Client: The target is a K channel tetramerization domain-containing protein.

Target sequence: MSEERSMVNVLVNVCRFSTSRNTLLWDKSSFFSVLLSGRIPSCKDEEGAYFIDRDPTVFAFILNYLRTGELNLVGIDPVTLKNEAQFYGLDSLGF

Starting minibinder: SEDALVRKYIKKYLESFAKKKDKEVRKMAKDILKKMEKLSEENEEEQLEEIQKLAKKVAEKALSQ

Computed backbone of the complex, before any changes:
Amino acid sequence: MSEERSMVNVLVNVCRFSTSRNTLLWDKSSFFSVLLSGRIPSCKDEEGAYFIDRDPTVFAFILNYLRTGELNLVGIDPVTLKNEAQFYGLDSLGF
Amino acid sequence: SEDALVRKYIKKYLESFAKKKDKEVRKMAKDILKKMEKLSEENEEEQLEEIQKLAKKVAEKALSQ
């Protein structure tokens, strides 16, 4: 298994997410690129999950965007999603 | 540069903590942000590594809450 396809666990507040490194690294200028490089402050739990103290509900929308390239606004306040996307540095969303 | 991205996202990370409900987490984050304003370009990489270590302590405190 290549390193880009290995599993990454992310703990967003109290919610655990699992995804691939390739998914998180889709946007090389994003928060995730720096997080996975080890140069941003991160706590890992005993299983190695990266801790992110942000809204996990919004993170689920962000992660789906990274997986599919499509942003679904159903069930989320667009201003809230925009603020979180800006935090993660996802300039490709075009907000 | 990579150092510029690291600086950008460490600052954003700390700004998020500076808005948290926990008073100690807010104070720790604000103190580090003030330290970041005083960084010189000469030893930026070494200073940034120190900032990363301090910011990690904030994240650990937030996780323990």

Consultant: All the structures and outcomes here are computed predictions, not measurements.

Client: Is binding enhanced by the first step, Q52E with A59G?

Consultant: No, predicted binding is essentially unaltered, so the starting design remains our reference. In the binder's third helix, Q52 rests against target R39 and hydrogen-bonds to its backbone; glutamate forms a salt bridge with it instead. Position 59 only grazes the target either way. Binder Y13, S16 and K20 lose hydrogen bonds, which may offset the new charge pair.

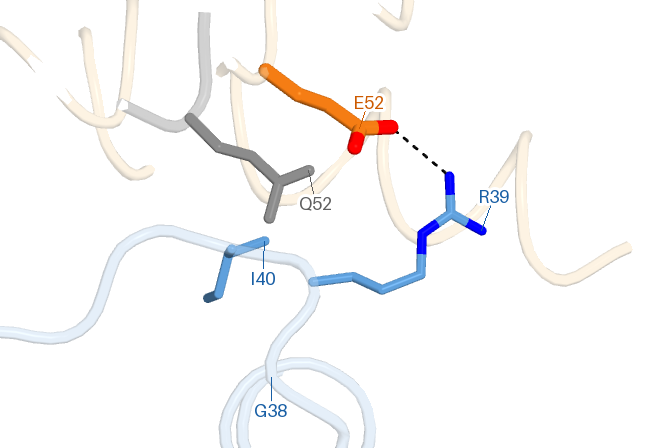
Q52E beside target G38, R39 and I40, with the old side chain gray, the new one orange and target residues blue. Each close-up shows one of several predicted models, with close polar atoms joined by dashes; some don't hold up in repeat predictions, and the text doesn't count them.

Client: Does I10L with E45Q compromise recognition of the target?

Consultant: No, modelled recognition is unaffected, and the reference stays. In the binder's first helix, I10 lies against target I40 and P41, while the differently branched leucine keeps only P41. In its third helix, E45Q gives up a marginal contact with target R39.

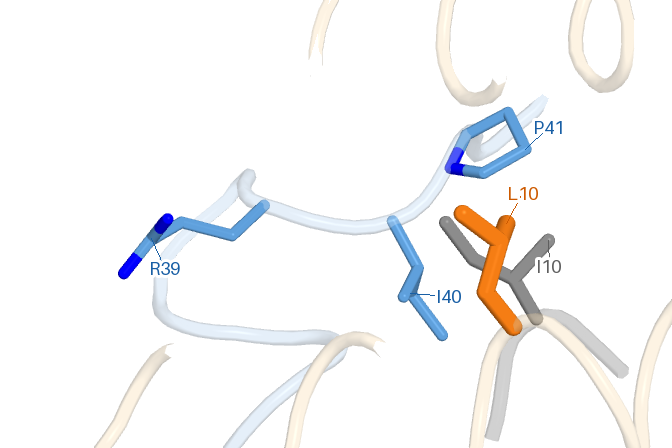
I10L beside target R39, I40 and P41.

Client: What's the effect of A55L with L63A?

Consultant: Neutral, by prediction, so neither is kept. Both third-helix positions retain their partners despite the changes in size: 55 meets target P41, and 63 meets target F51. Nearby packing is reshuffled, with binder I10 and Y13 leaving P41 as binder K56 reaches it.

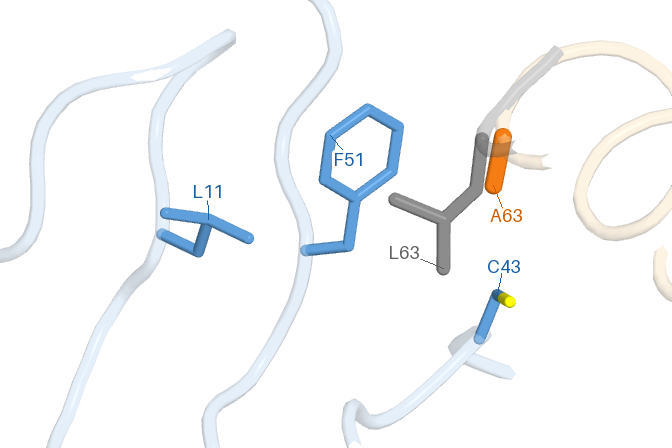
L63A beside target L11, C43 and F51.

Client: Is binding enhanced by D3N with A62V?

Consultant: No, it is computed to be much the same, and the reference holds. Asparagine reduces the salt bridge between first-helix D3 and target R39 to a hydrogen bond. In the third helix, valine settles against target F51 and D53, which alanine hardly reaches, but binder K20 loses part of its hold on D53.

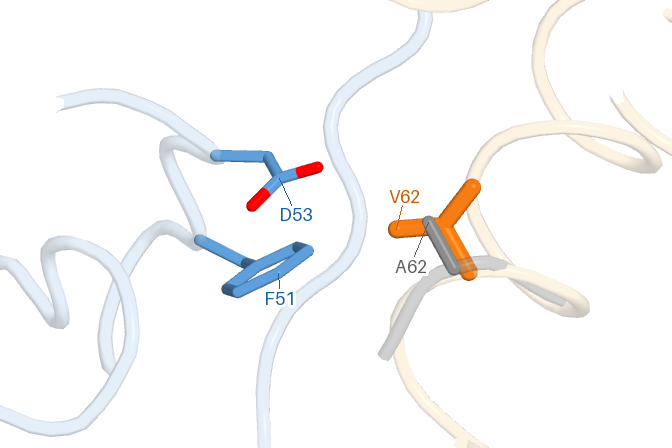
A62V beside target F51 and D53.

Client: Does K12N with S16E compromise recognition?

Consultant: No, predicted recognition is unaffected, and neither is carried forward. The binder's first-helix K12 lies along target F87 and hydrogen-bonds to the backbone of target Q86; the shorter asparagine largely loses that reach. One turn along, glutamate replaces serine's hydrogen bond to target R54 with a salt bridge. Loss and gain may cancel.

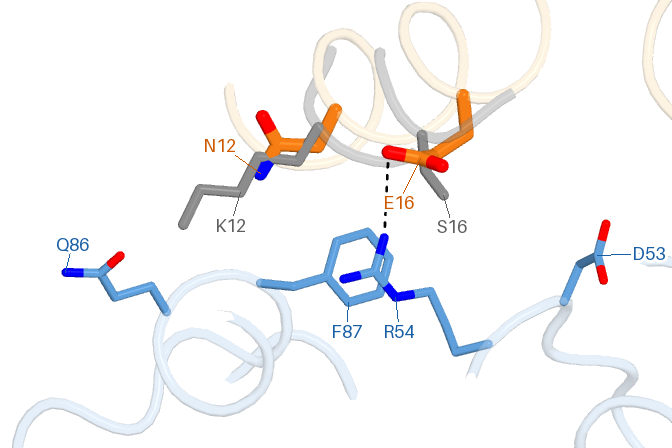
S16E and K12N beside target D53, R54, Q86 and F87.

Client: What does L63K alone do to binding?

Consultant: Neutral is the prediction, leaving the reference unchanged. Lysine rests on target F51 as leucine does, presumably using the hydrocarbon stretch of its side chain.

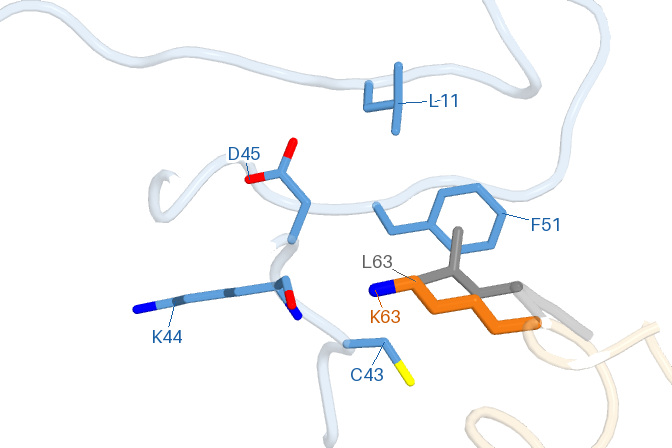
L63K beside target C43, D45 and F51.

Client: Is binding enhanced by F17I with L63F?

Consultant: No, expected binding hardly moves, so both are dropped. The larger ring at binder position 63 spreads across target C43, F51 and D53. Meanwhile, isoleucine in the first helix loses the contact that binder F17 makes with target D53, and hydrogen bonds disappear elsewhere.

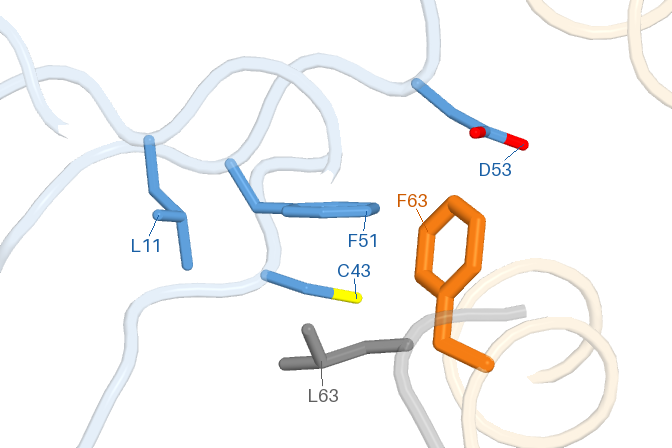
L63F beside target C43, F51 and D53.

Client: Does L5M with S16Q compromise recognition?

Consultant: No, it is unaffected in the model, and we keep the starting design. In the first helix, methionine lies against target S29 and V34, which binder L5 only brushes. Glutamine, though able to hydrogen-bond, does not preserve serine's bond to target R54.

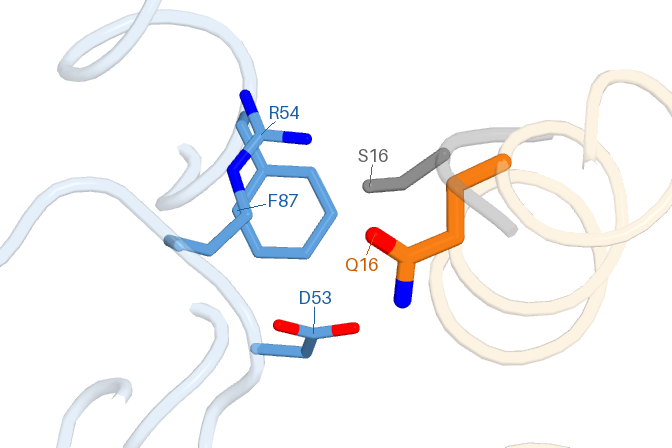
S16Q beside target D53, R54 and F87.

Client: What's the effect of A55G?

Consultant: Positive, with a large predicted gain, and this becomes the reference. The binder's alanine sits against target P41, whereas glycine scarcely meets it. Binder L5 now engages target S29 and V34, and binder Y13 reaches target I40, although binder S16 and K20 lose hydrogen bonds. My inference is that having no side chain here lets the helices seat better around P41, outweighing glycine's usual cost in a helix.

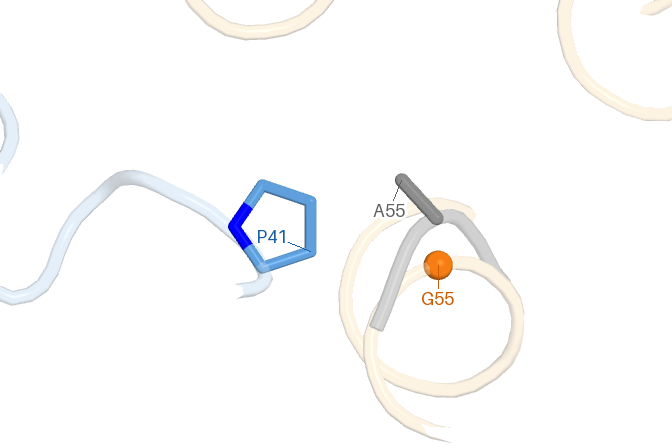
A55G beside target P41.

Client: Is binding enhanced by Y13Q with A62K?

Consultant: No, predicted binding is greatly diminished, and both are rejected. In the reference, binder Y13 nestles among target F31, I40, P41 and S42 and hydrogen-bonds to the backbone of target F51, a residue that binder A62 also touches. The variant cannot be placed reliably on the target, so there are no new contacts to interpret, and neither substitution can be singled out.

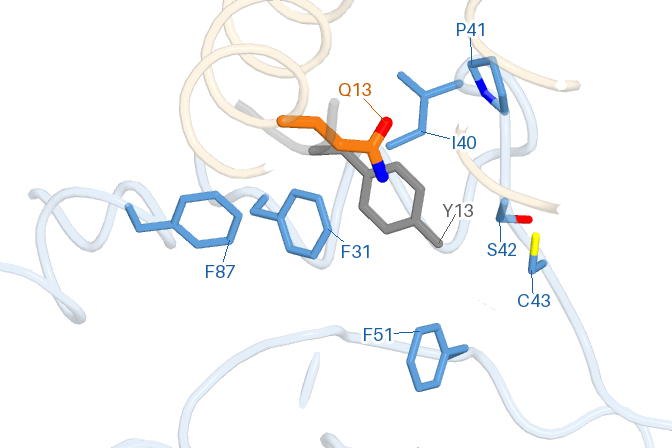
Y13Q beside target F31, I40, P41, S42 and F51.

Client: Does Y9H with Y13Q compromise recognition?

Consultant: No, modelled recognition improves, and both join the reference. At first-helix position 9, histidine keeps tyrosine's hydrogen bond to the target's S29 backbone and its packing with S30, F31 and V34. It loses target I40 and G89 but bonds to the F31 backbone. Binder Q13 trades tyrosine's broad contacts for packing and a backbone hydrogen bond at target P41.

Smaller polar side chains may suit these exposed backbone groups, though the gain belongs to the pair. Since Y13Q is tolerated here, the previous step probably reflects A62K or that particular combination.

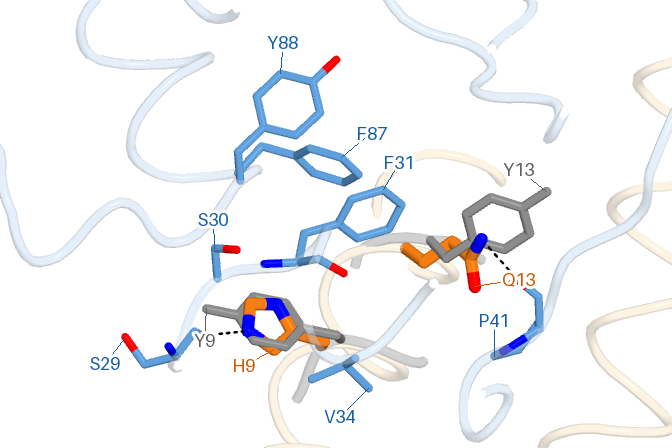
Y9H and Y13Q beside target S29, S30, F31, V34 and P41.

Client: And S16D with K56D?

Consultant: Positive, by prediction, and both are carried forward. Binder D16 presses against target R54 and forms a salt bridge where serine offers a hydrogen bond. In the third helix, K56 only skims the target, while aspartate hydrogen-bonds to the backbone of target S42. Either could be responsible; the earlier S16E also pairs with R54, yet brings no gain alongside K12N.

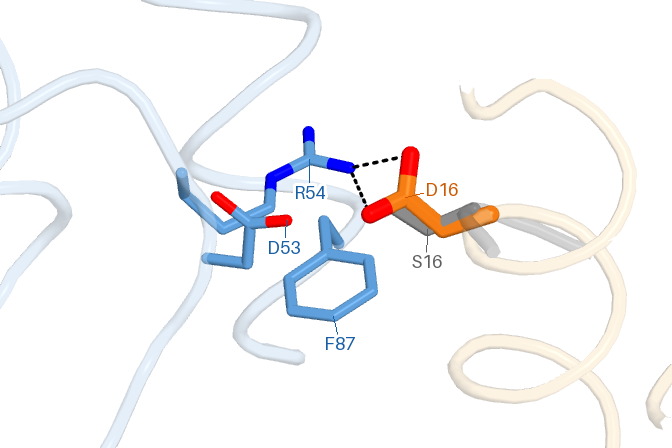
S16D beside target D53, R54 and F87.

Client: Is binding enhanced by D3L with L63P?

Consultant: No, computed binding falls sharply, and the reference stands. No dependable bound arrangement emerges, so I can only infer why. Leucine cannot reproduce binder D3's salt bridge with target R39. Proline may distort the end of the third helix, where binder L63 covers target C43, D45 and F51.

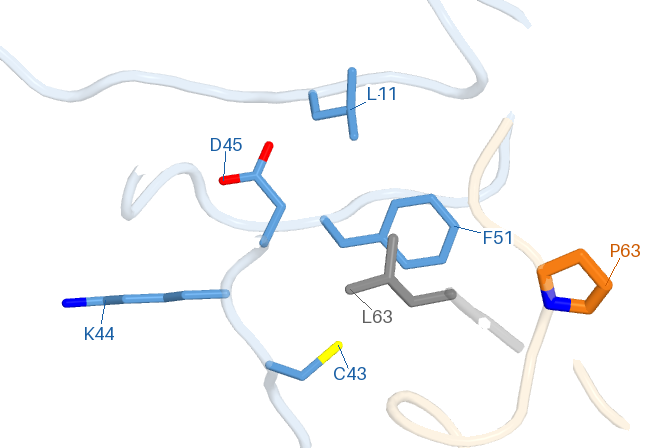
L63P, laid onto the reference's pose, beside target C43, D45 and F51.

Client: Does G55N compromise recognition?

Consultant: Yes, predicted recognition is severely compromised, so glycine stays. Asparagine pushes up against target P41, which glycine leaves almost untouched. Binder I10 loses its packing on that proline, and binder Q13 its hydrogen bond to it. Contacts form elsewhere, but this lone substitution supports the idea that P41 needs room.

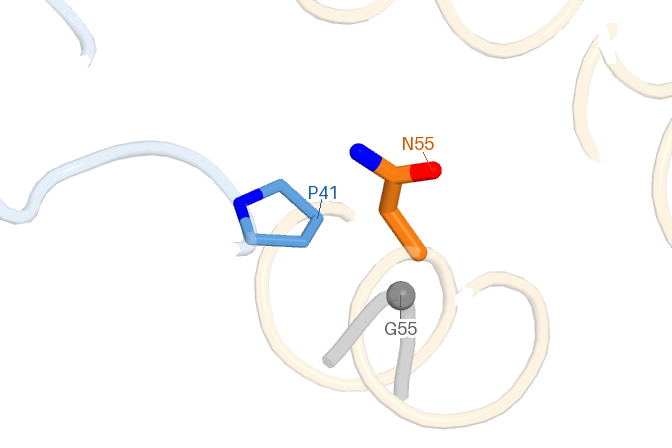
G55N beside target P41.

Client: What's the effect of D3E with L48I?

Consultant: Negative in the model, so neither is kept. The longer glutamate preserves the salt bridge to target R39, and third-helix L48I loses only a glancing contact with the same arginine. The contacts don't explain the decline.

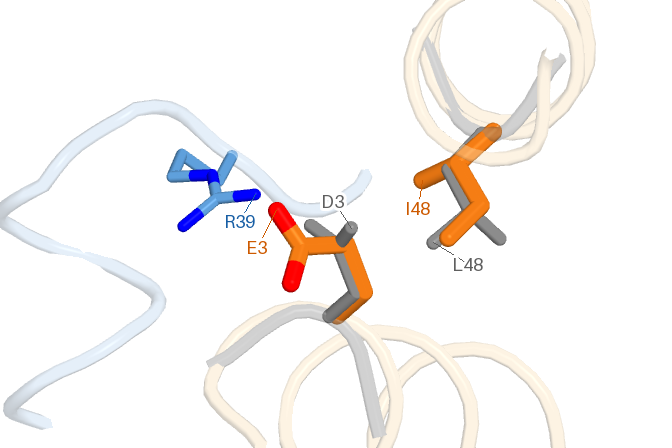
D3E and L48I beside target R39.

Client: Is binding enhanced by Q13Y with E60D?

Consultant: No, expected binding is essentially unaltered, and the reference stays. Tyrosine keeps glutamine's packing with target F31 and P41 and adds F87, but lacks its backbone hydrogen bond. Shortening the binder's third-helix E60 mostly withdraws it from target C43. Position 13 seems to accept either residue in this setting.

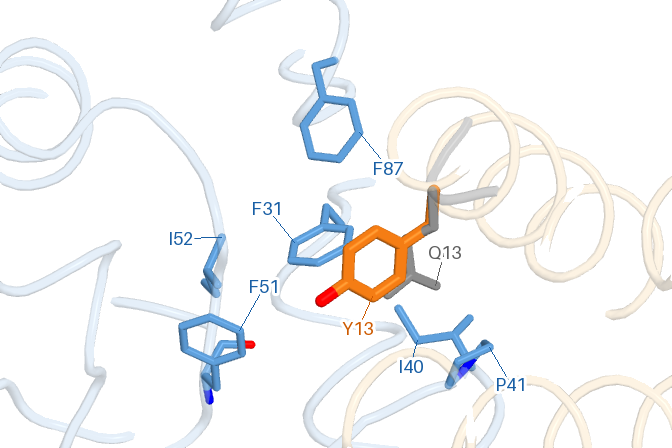
Q13Y beside target F31, P41 and F87.

Client: Does E2A with G55A compromise recognition?

Consultant: Yes, the predicted loss is large, and both are discarded. E2A removes a salt bridge from the first helix to target R39. G55A puts a methyl group back against target P41, while binder I10 and Q52 lose that proline and binder D56 loses its bond to target S42. This fits a preference for glycine, although the missing charge may contribute.

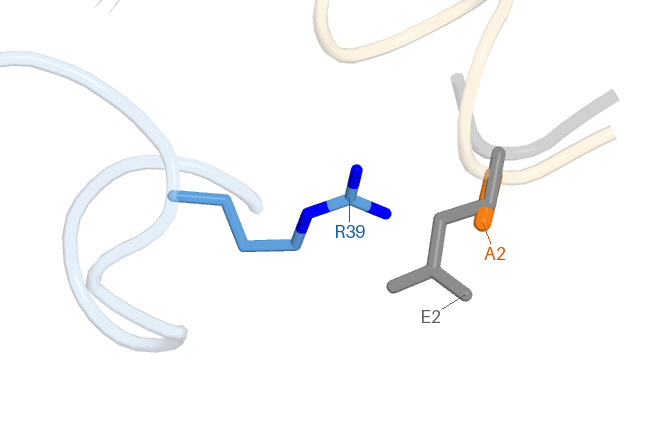
E2A beside target R39.

Client: How does L5H with D56M affect binding?

Consultant: Negatively, and heavily so by prediction; the reference is retained. Binder L5 lies against target S29 and V34, where polar histidine may fit poorly, and methionine cannot readily replace binder D56's hydrogen bond to the target's S42 backbone. The variant has no trustworthy placement, so both explanations are tentative.

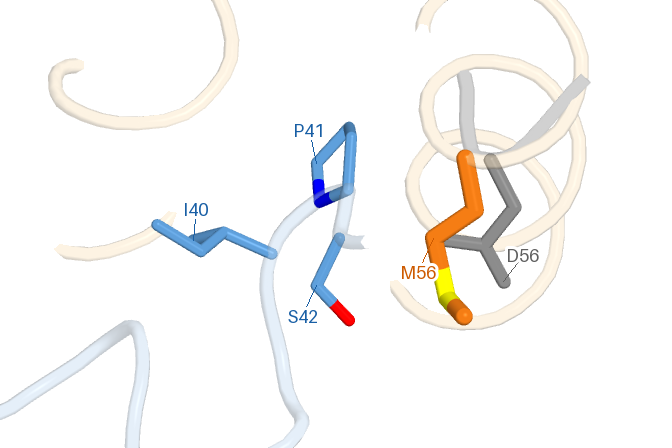
D56M, laid onto the reference's pose, beside target I40, P41 and S42.

Client: Which design comes out best overall?

Consultant: The one carrying Y9H, Y13Q, S16D, A55G and K56D. It is predicted to bind far better than the start, with a confidently modelled interface.

Final sequence: SEDALVRKHIKKQLEDFAKKKDKEVRKMAKDILKKMEKLSEENEEEQLEEIQKLGDKVAEKALSQ

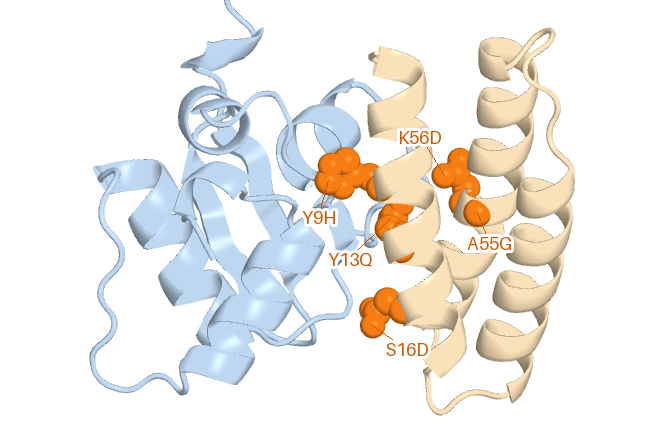
The whole final complex, with the target pale blue, the binder pale orange and side chains that differ from the start as orange spheres.

Client: So what does this target want from a binder?

Consultant: The predictions most clearly favor glycine at binder position 55, leaving target P41 room to sit among binder I10, Q13 and Q52. They also favor complementary charges: binder E2 and D3 facing target R39, binder D16 facing target R54, and binder K20, in a loop, facing target D53.

Side chains that hydrogen-bond to the target's backbone feature too, with binder H9, K12, Q13 and D56 reaching target S29, Q86, P41 and S42 respectively, though tyrosine also appears acceptable at 13. Binder L5 supplies nonpolar contact at target V34, and binder L63 at target F51, where varied side chains are tolerated in the starting design.

Above all, the predictions argue against a side chain at binder position 55. With less certainty, because these substitutions come in pairs, they also discourage proline at 63, lysine at 62, histidine at 5, isoleucine at 48, and replacing the acids at 2, 3 and 56.